Scientist: The target is a cupin type-2 domain-containing protein.

Target sequence: MEPVDATDLDWTGTDTDRMTFRRKKLGAAAGGDALGCSLYELAPGDSAWPYHYHAANEEALYVLAGGGRLRTANGEYAIEAGDYAAFPTGEAGGHRVVNDGDDALRYLVVSTMAEPEVVRYPDGEGVGVMVGGAPGAGERDFEAWFKKSDARSYAEATSAGSTSAETTARGERDEME

Starting minibinder: MSLLQQAREAVRNAPDDMSQEALEELVKGIAEEETGEKYSPEWVKDLIAAAKDPDYIPPFDPN

The predicted pose of the binder on its target:
């Protein structure tokens, strides 16, 4: 595979009232498959994706320039050029990056690109399911987002007709006992 | 002025009969002039969508 020069790639990203960043998908551009890598840039005051963690994919970041704040499962940390943070699968890998400094924050995000994937968004109790492509991949066979409150018991989810109003009124806890 | 604010102004001031393609070229030009960088067609479309709808949220796509 030929090396790519990031300066030859177009930015992609998001600029909304809720989150703002730009990035270059280096891994995809260079012909990567099982390993993803993106160059991120956040201007002062900007935030990346909402706080989240992955069931199937480990991620990591490495700070190239500037500084900011990293929220993790263990607390919030100042980060600066030269810092490396790992985000294993599960709750221990929860993260969000914010640029609370005065200069642009640049960092690499690397990840495995496994599927199927489940992403959790603890702040809003959200759940994302992705099949047929990892987060960051193109089209997928299935993807959907839910609130945790949309969950049904195994009995409800697999029962034909057990969700009637009568059943709900009588048996809200009988599957646990 | 942020890029989003500039995109909002461009969308507000665009002629009613401007094609989506022409609007994308206009907004791409604004972004590239402001930053000196190139912008993907996907980002330009998202920026226009956000400019038209304050509740717009792009699809989750971390990598």
């Amino acid at each position: 595979m030929e090396p790519v020069d990031a300066t030859d790639l177009d930015w992609t990203g998001t600029d909304t009232d809720r989150m703002t960043f730009r990035r270059k998908k280096l891994g995809a551009a260079a012909g990567g498959d099982a390993l993803g890598c993106s160059l991120y840039e956040l201007a002062p005051g900007d935030s990346a994706w909402p706080y989240h963690y992955h069931a199937a994919n480990e991620e990591a970041l490495y700070v190239l320039a500037g500084g900011g704040r990293l929220r993790t499962a263990n607390g919030e940390y100042a980060i600066e050029a030269g810092d490396y943070a790992a985000f294993p699968t599960g709750e221990a890998g929860g993260h969000r990056v914010v640029n609370d400094g005065d200069d642009a924050l640049r960092y690499l995000v690397v990840s495995t690109m496994a599927e199927p994937e489940v992403v959790r968004y603890p702040d809003g109790e959200g759940v994302g399911v992705m099949v047929g492509g990892a987060p960051g991949a193109g089209e997928r066979d299935f993807e959907a987002w839910f609130k945790k409150s949309d969950a049904r018991s195994y009995a409800e989810a697999t029962s034909a007709g057990s969700t009637s109003a009568e059943t709900t009124a009588r048996g809200e806890r009988d599957e646990m006992e | 002025m942020s890029l989003l604010q500039q995109a909002r102004e461009a969308v507000r001031n665009a002629p009613d009969d401007m094609s989506q393609e022409a609007l994308e070229e206009l907004v791409k030009g604004i972004a590239e002039e402001e930053t000196g960088e190139k912008y993907s067609p996907e980002w330009v479309k998202d920026l226009i969508a956000a400019a038209k709808d304050p509740d717009y949220i792009p699809p989750f796509d971390p990598n």

Colleague: Every structure and outcome here is a model's prediction of the interface, and none comes from a laboratory measurement.

Scientist: What does P58L do, in a loop of the binder?

Colleague: The starting design has no reliable pose, so P58 has no contacts to assign. Predicted affinity falls. The leucine design is also placed uncertainly, leaving the cause unclear, and proline stays.

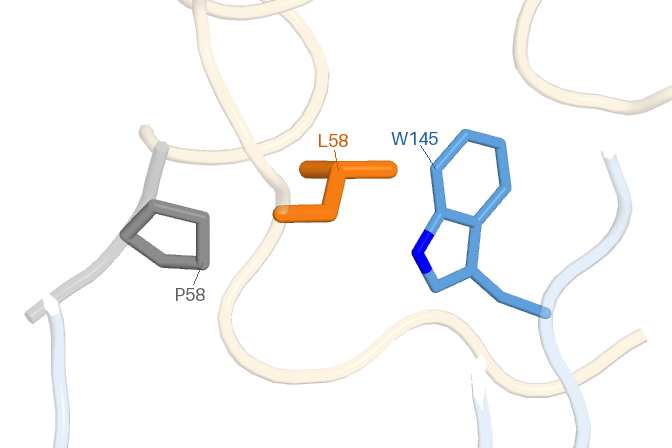
P58L near the target's W145, with the old side chain gray, the new one orange and target residues blue. In every panel, a dashed line is a polar contact in that particular model; only those that persist from model to model count as bonds in the text.

Scientist: And I57V, next door?

Colleague: I57 likewise has no known partners. Predicted affinity hardly moves. Removing a carbon leaves the pose unresolved, and we keep the starting design.

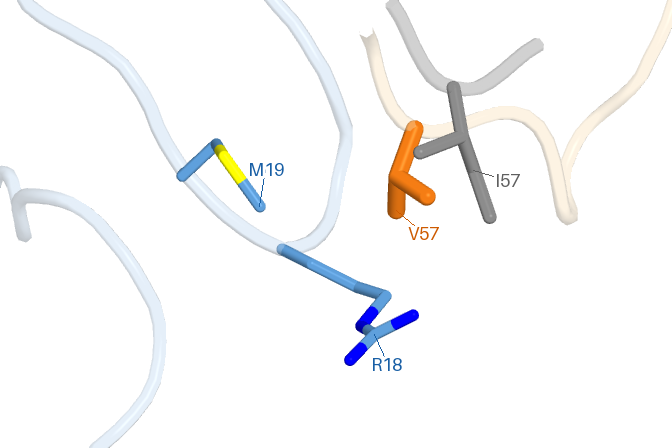
I57V beside the target's R18 and M19.

Scientist: Suppose R8S in the first helix comes with the loop substitutions Y56I and F60Y?

Colleague: None of the original residues has dependable contacts. This design underperforms in silico and is dropped. Its pose is uncertain too, and no single substitution can be blamed.

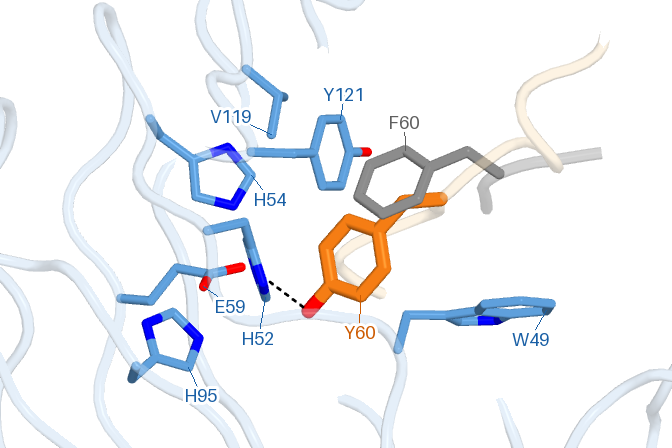
F60Y among the target's W49, H52 and Y121.

Scientist: What about L4A, also in the first helix?

Colleague: L4's partners are unknown at this stage. Predicted affinity is about level. Alanine brings no clear binding mode, so leucine remains.

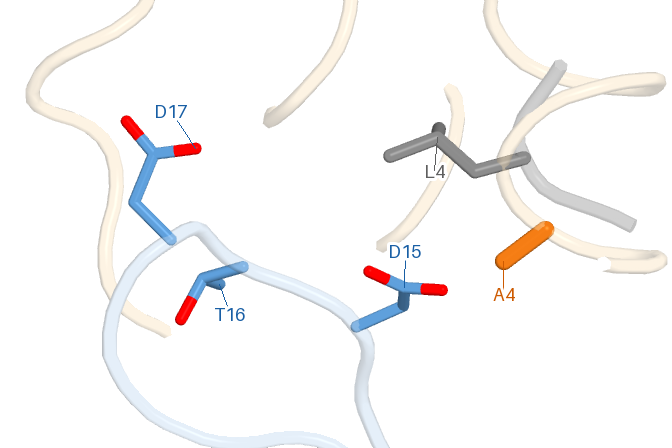
L4A near the target's D15, T16 and D17.

Scientist: How does W43Y fare, in the third helix?

Colleague: W43 has no trustworthy placement against the target. Predicted affinity rises, making this the best design so far. A credible pose appears, with Y43 resting on the target's T12, G13 and D15. The smaller ring probably fits better against this loop, where glycine leaves the backbone accessible.

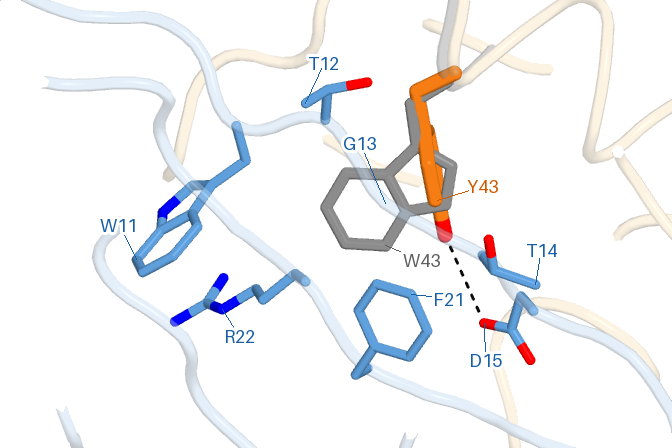
W43Y beside the target's T12, G13 and D15.

Scientist: Building on that, what does Y56Q do?

Colleague: Y56, in a binder loop, only grazes the target's T16. Predicted affinity falls sharply, so tyrosine stays. The pose becomes uncertain again. Such light contact doesn't explain the loss, though the ring might support the binder's own loop.

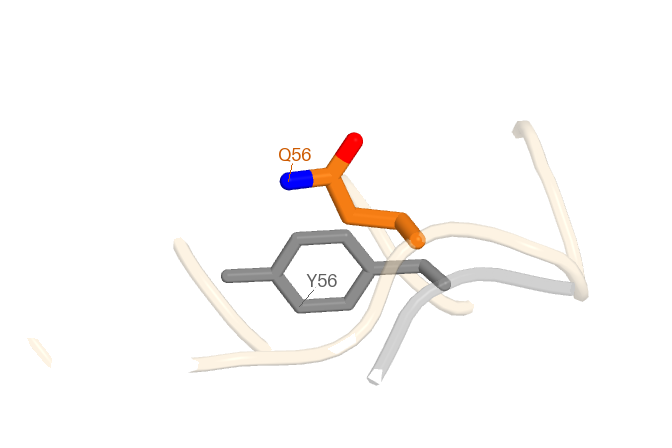
Y56Q, with no target residue close enough to draw.

Scientist: And A50H, in the third helix?

Colleague: A50 brushes the target's D15 and T16. The design underperforms in silico and is set aside. It has no dependable pose, perhaps because histidine needs more room than the target's loop allows.

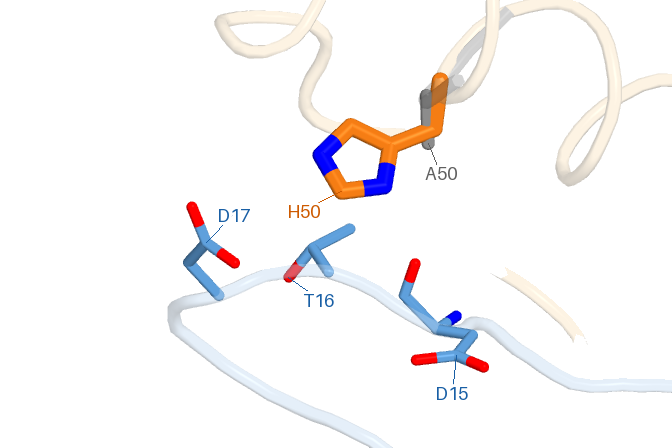
A50H near the target's D15, T16 and D17.

Scientist: What happens with F60H, in the binder's tail?

Colleague: F60 lies against the target's W49, H52, H54, V119, Y121, P135 and W145. Predicted affinity rises, and this becomes the best design so far. H60 keeps the target's W49, H52 and Y121 and adds a hydrogen bond to Y121. The binder's P62 gains packing on the target's H54 and M130 but loses a backbone hydrogen bond to Y40, while the binder's P58 leaves the target's M19. A ring that can both pack and hydrogen bond seems to suit this partly polar, aromatic site.

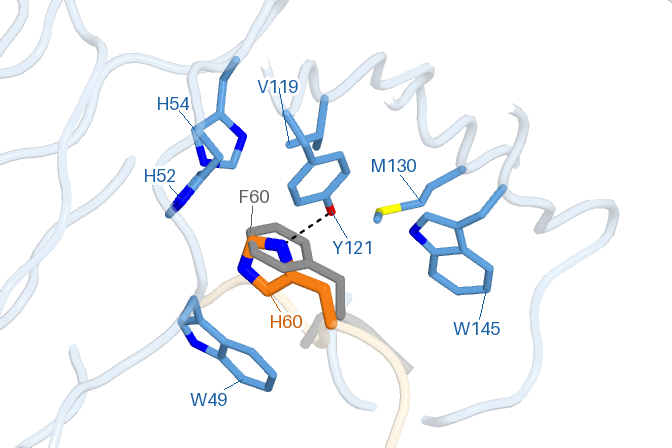
F60H among the target's W49, H52 and Y121.

Scientist: Back at position 50, what about A50D?

Colleague: Alanine still lightly touches the target's D15 and T16. Predicted affinity falls steeply, and we keep alanine. No reliable pose survives. As with histidine, crowding is plausible, and aspartate may also be repelled by the target's D15 and D17.

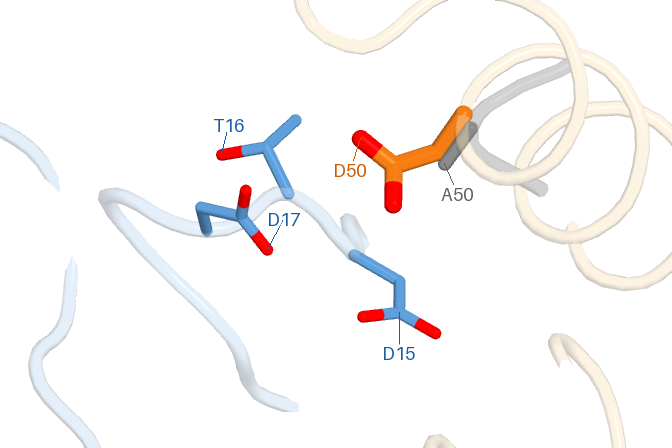
A50D near the target's D15, T16 and D17.

Scientist: And Y56K?

Colleague: Y56 still just skims the target's T16. The lysine design underperforms badly in silico and is discarded. Its pose is unresolved, as with glutamine, suggesting that flexible polar side chains cannot replace whatever structural support tyrosine provides.

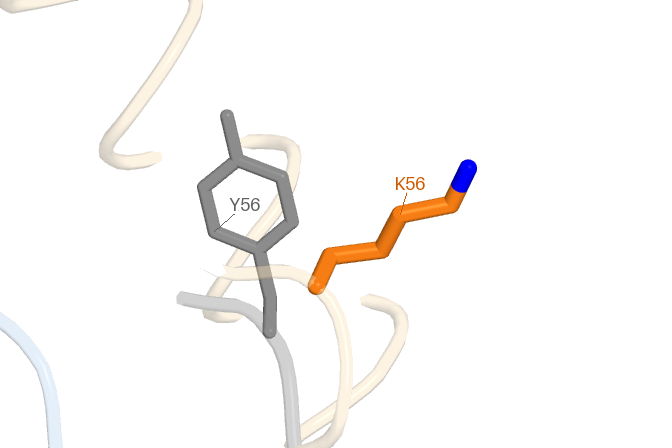
Y56K, with no target residue within drawing range.

Scientist: What does E37F do, in the loop before the third helix?

Colleague: E37 packs against the target's W11 and hydrogen bonds to it. There is a large fall in predicted affinity, so glutamate stays. F37 contacts the target's W11 and R22 but cannot make that hydrogen bond, and the binder's Y39 loses its own to R22. Extra nonpolar surface apparently cannot repay those polar interactions.

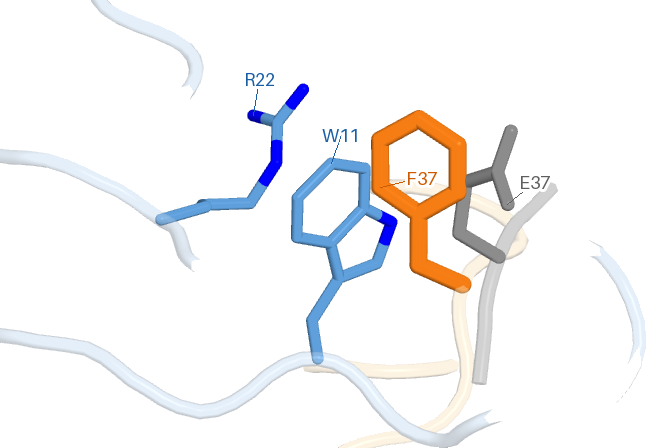
E37F beside the target's W11 and R22.

Scientist: How about I57L?

Colleague: I57 rests on the target's R18. The design outperforms the best design so far in silico and takes its place. L57 reaches the target's T16 and M19 as well as R18. Leucine branches farther from the backbone than isoleucine or valine, which may help it spread across this loop.

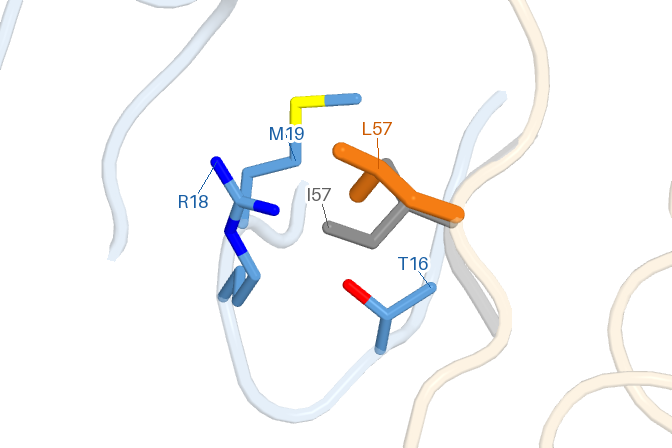
I57L against the target's T16, R18 and M19.

Scientist: And D61E, in the tail?

Colleague: D61 forms salt bridges with the target's R23 and K25, packs on R23 and W49, and hydrogen bonds to R23 through its backbone. Predicted affinity is essentially unchanged, so aspartate stays. E61 keeps the salt bridges and W49 contact but loses the backbone bond. The binder's N63 gains backbone hydrogen bonds to the target's R23, S38 and Y40, while the binder's P62 leaves the target's H54. These trades may simply cancel.

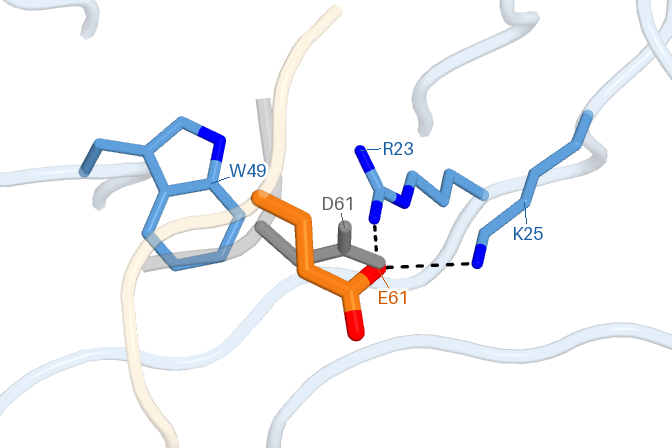
D61E near the target's R23, K25 and W49.

Scientist: What if D61E comes together with I30L and D46N?

Colleague: I30, in the second helix, has no consistent target contact. D46, in the third, grazes the target's G13, and D61 has the contacts just described. Predicted affinity rises, and all three substitutions enter the best design so far.

L30 still has no consistent contact, N46 hydrogen bonds to the backbone of the target's G13, and E61 only brushes the target's R23, W49 and R140. The binder's L4, S40 and E42 gain hydrogen bonds to the target's D15, W11 and T12, respectively. Meanwhile, the binder's Y43 leaves the target's D15, and its N63 loses a bond to the target's S38 backbone. Asparagine can donate to a backbone carbonyl, as charged aspartate cannot, so it is a plausible contributor, but neither D46N nor I30L is tested alone.

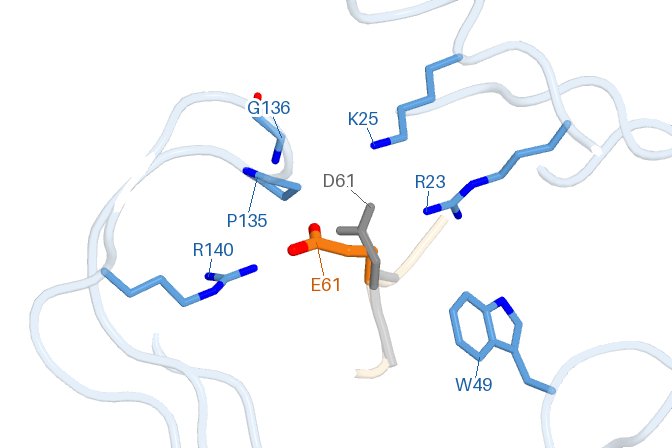
D61E, one of three combined substitutions, near the target's R23, W49 and R140.

Scientist: What does Y43F do?

Colleague: Y43 now lies along the target's T12, G13 and T14. Predicted affinity falls, and tyrosine is retained. F43 touches the same residues, while the binder's E37 loses a salt bridge to the target's R22. The hydroxyl seems to matter, though the ring's contacts don't show why.

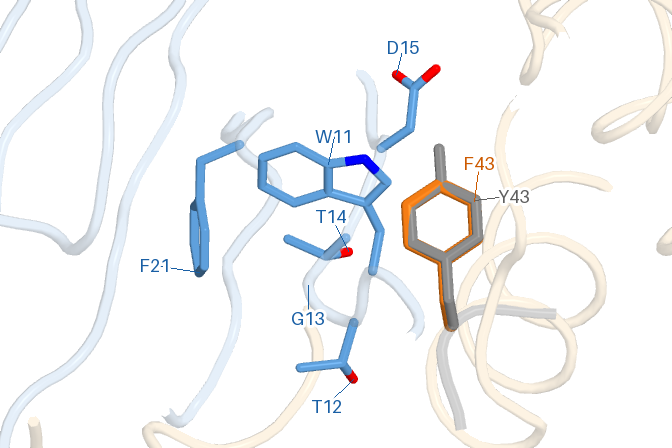
Y43F along the target's T12, G13 and T14.

Scientist: And E61Q?

Colleague: E61 lightly touches the target's R23, W49 and R140. Predicted affinity holds roughly steady, and glutamate stays. Q61 skims the target's R23, K25 and W49, so charge here appears dispensable in this design. The salt bridge from the binder's E37 to the target's R22 disappears again, suggesting that its loss alone doesn't explain the Y43F result.

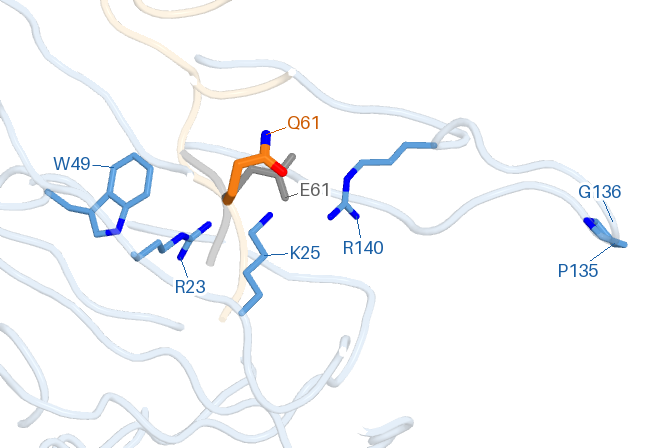
E61Q near the target's R23, K25 and W49.

Scientist: How does E42R fare, in the third helix?

Colleague: E42 hydrogen bonds to the target's T12. The design underperforms by a wide margin in silico and is not kept. R42 finds no lasting partner, the pose shifts, and the binder's L4 loses its packing and backbone hydrogen bond with the target's D15. Swapping an acceptor for a long, positive donor probably removes an anchor that positions the binder.

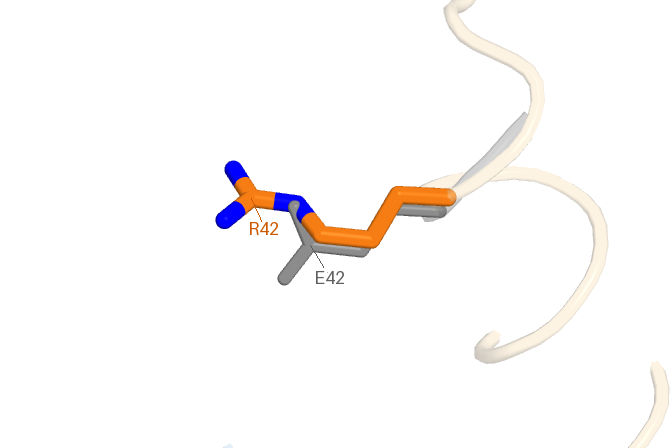
E42R, with no target residue near enough to show.

Scientist: Which design comes out on top?

Colleague: The one carrying I30L, W43Y, D46N, I57L, F60H and D61E. Its predicted affinity is far above the starting design's, and its interface is modelled with confidence.

Final sequence: MSLLQQAREAVRNAPDDMSQEALEELVKGLAEEETGEKYSPEYVKNLIAAAKDPDYLPPHEPN

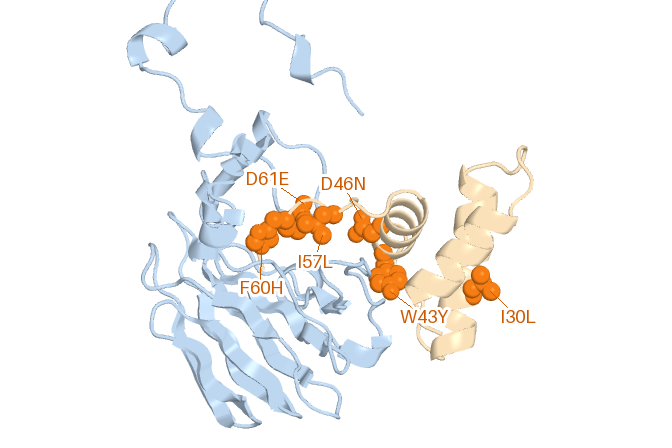
The whole final complex, with the target pale blue, the binder pale orange and side chains that differ from the start as orange spheres.

Scientist: So what does this target want from a binder?

Colleague: The predictions favor close packing and hydrogen bonds along the target's loop from D10 to M19. On the binder, that means glutamates at 37 and 42 for the target's W11 and T12, tyrosine at 43 against T12 through T14, a small alanine at 50 against T16, and leucine at 57 across T16, R18 and M19. The binder's K38, S40 and N46 also hold this loop, as do L4 and R8, the latter pairing with the target's D17, though their individual contributions are unestablished.

In the binder's tail, the predictions favor proline at 58 and histidine at 60, which packs among the target's aromatic residues and bonds to its Y121. The binder's N63 hydrogen bonds to the target's strands, while position 61 tolerates either acid or glutamine in the designs compared.

They argue against bulk or negative charge at binder position 50, phenylalanine at 37, arginine at 42, tryptophan or phenylalanine at 43, and glutamine or lysine at 56, where tyrosine is preferred despite scarcely touching the target.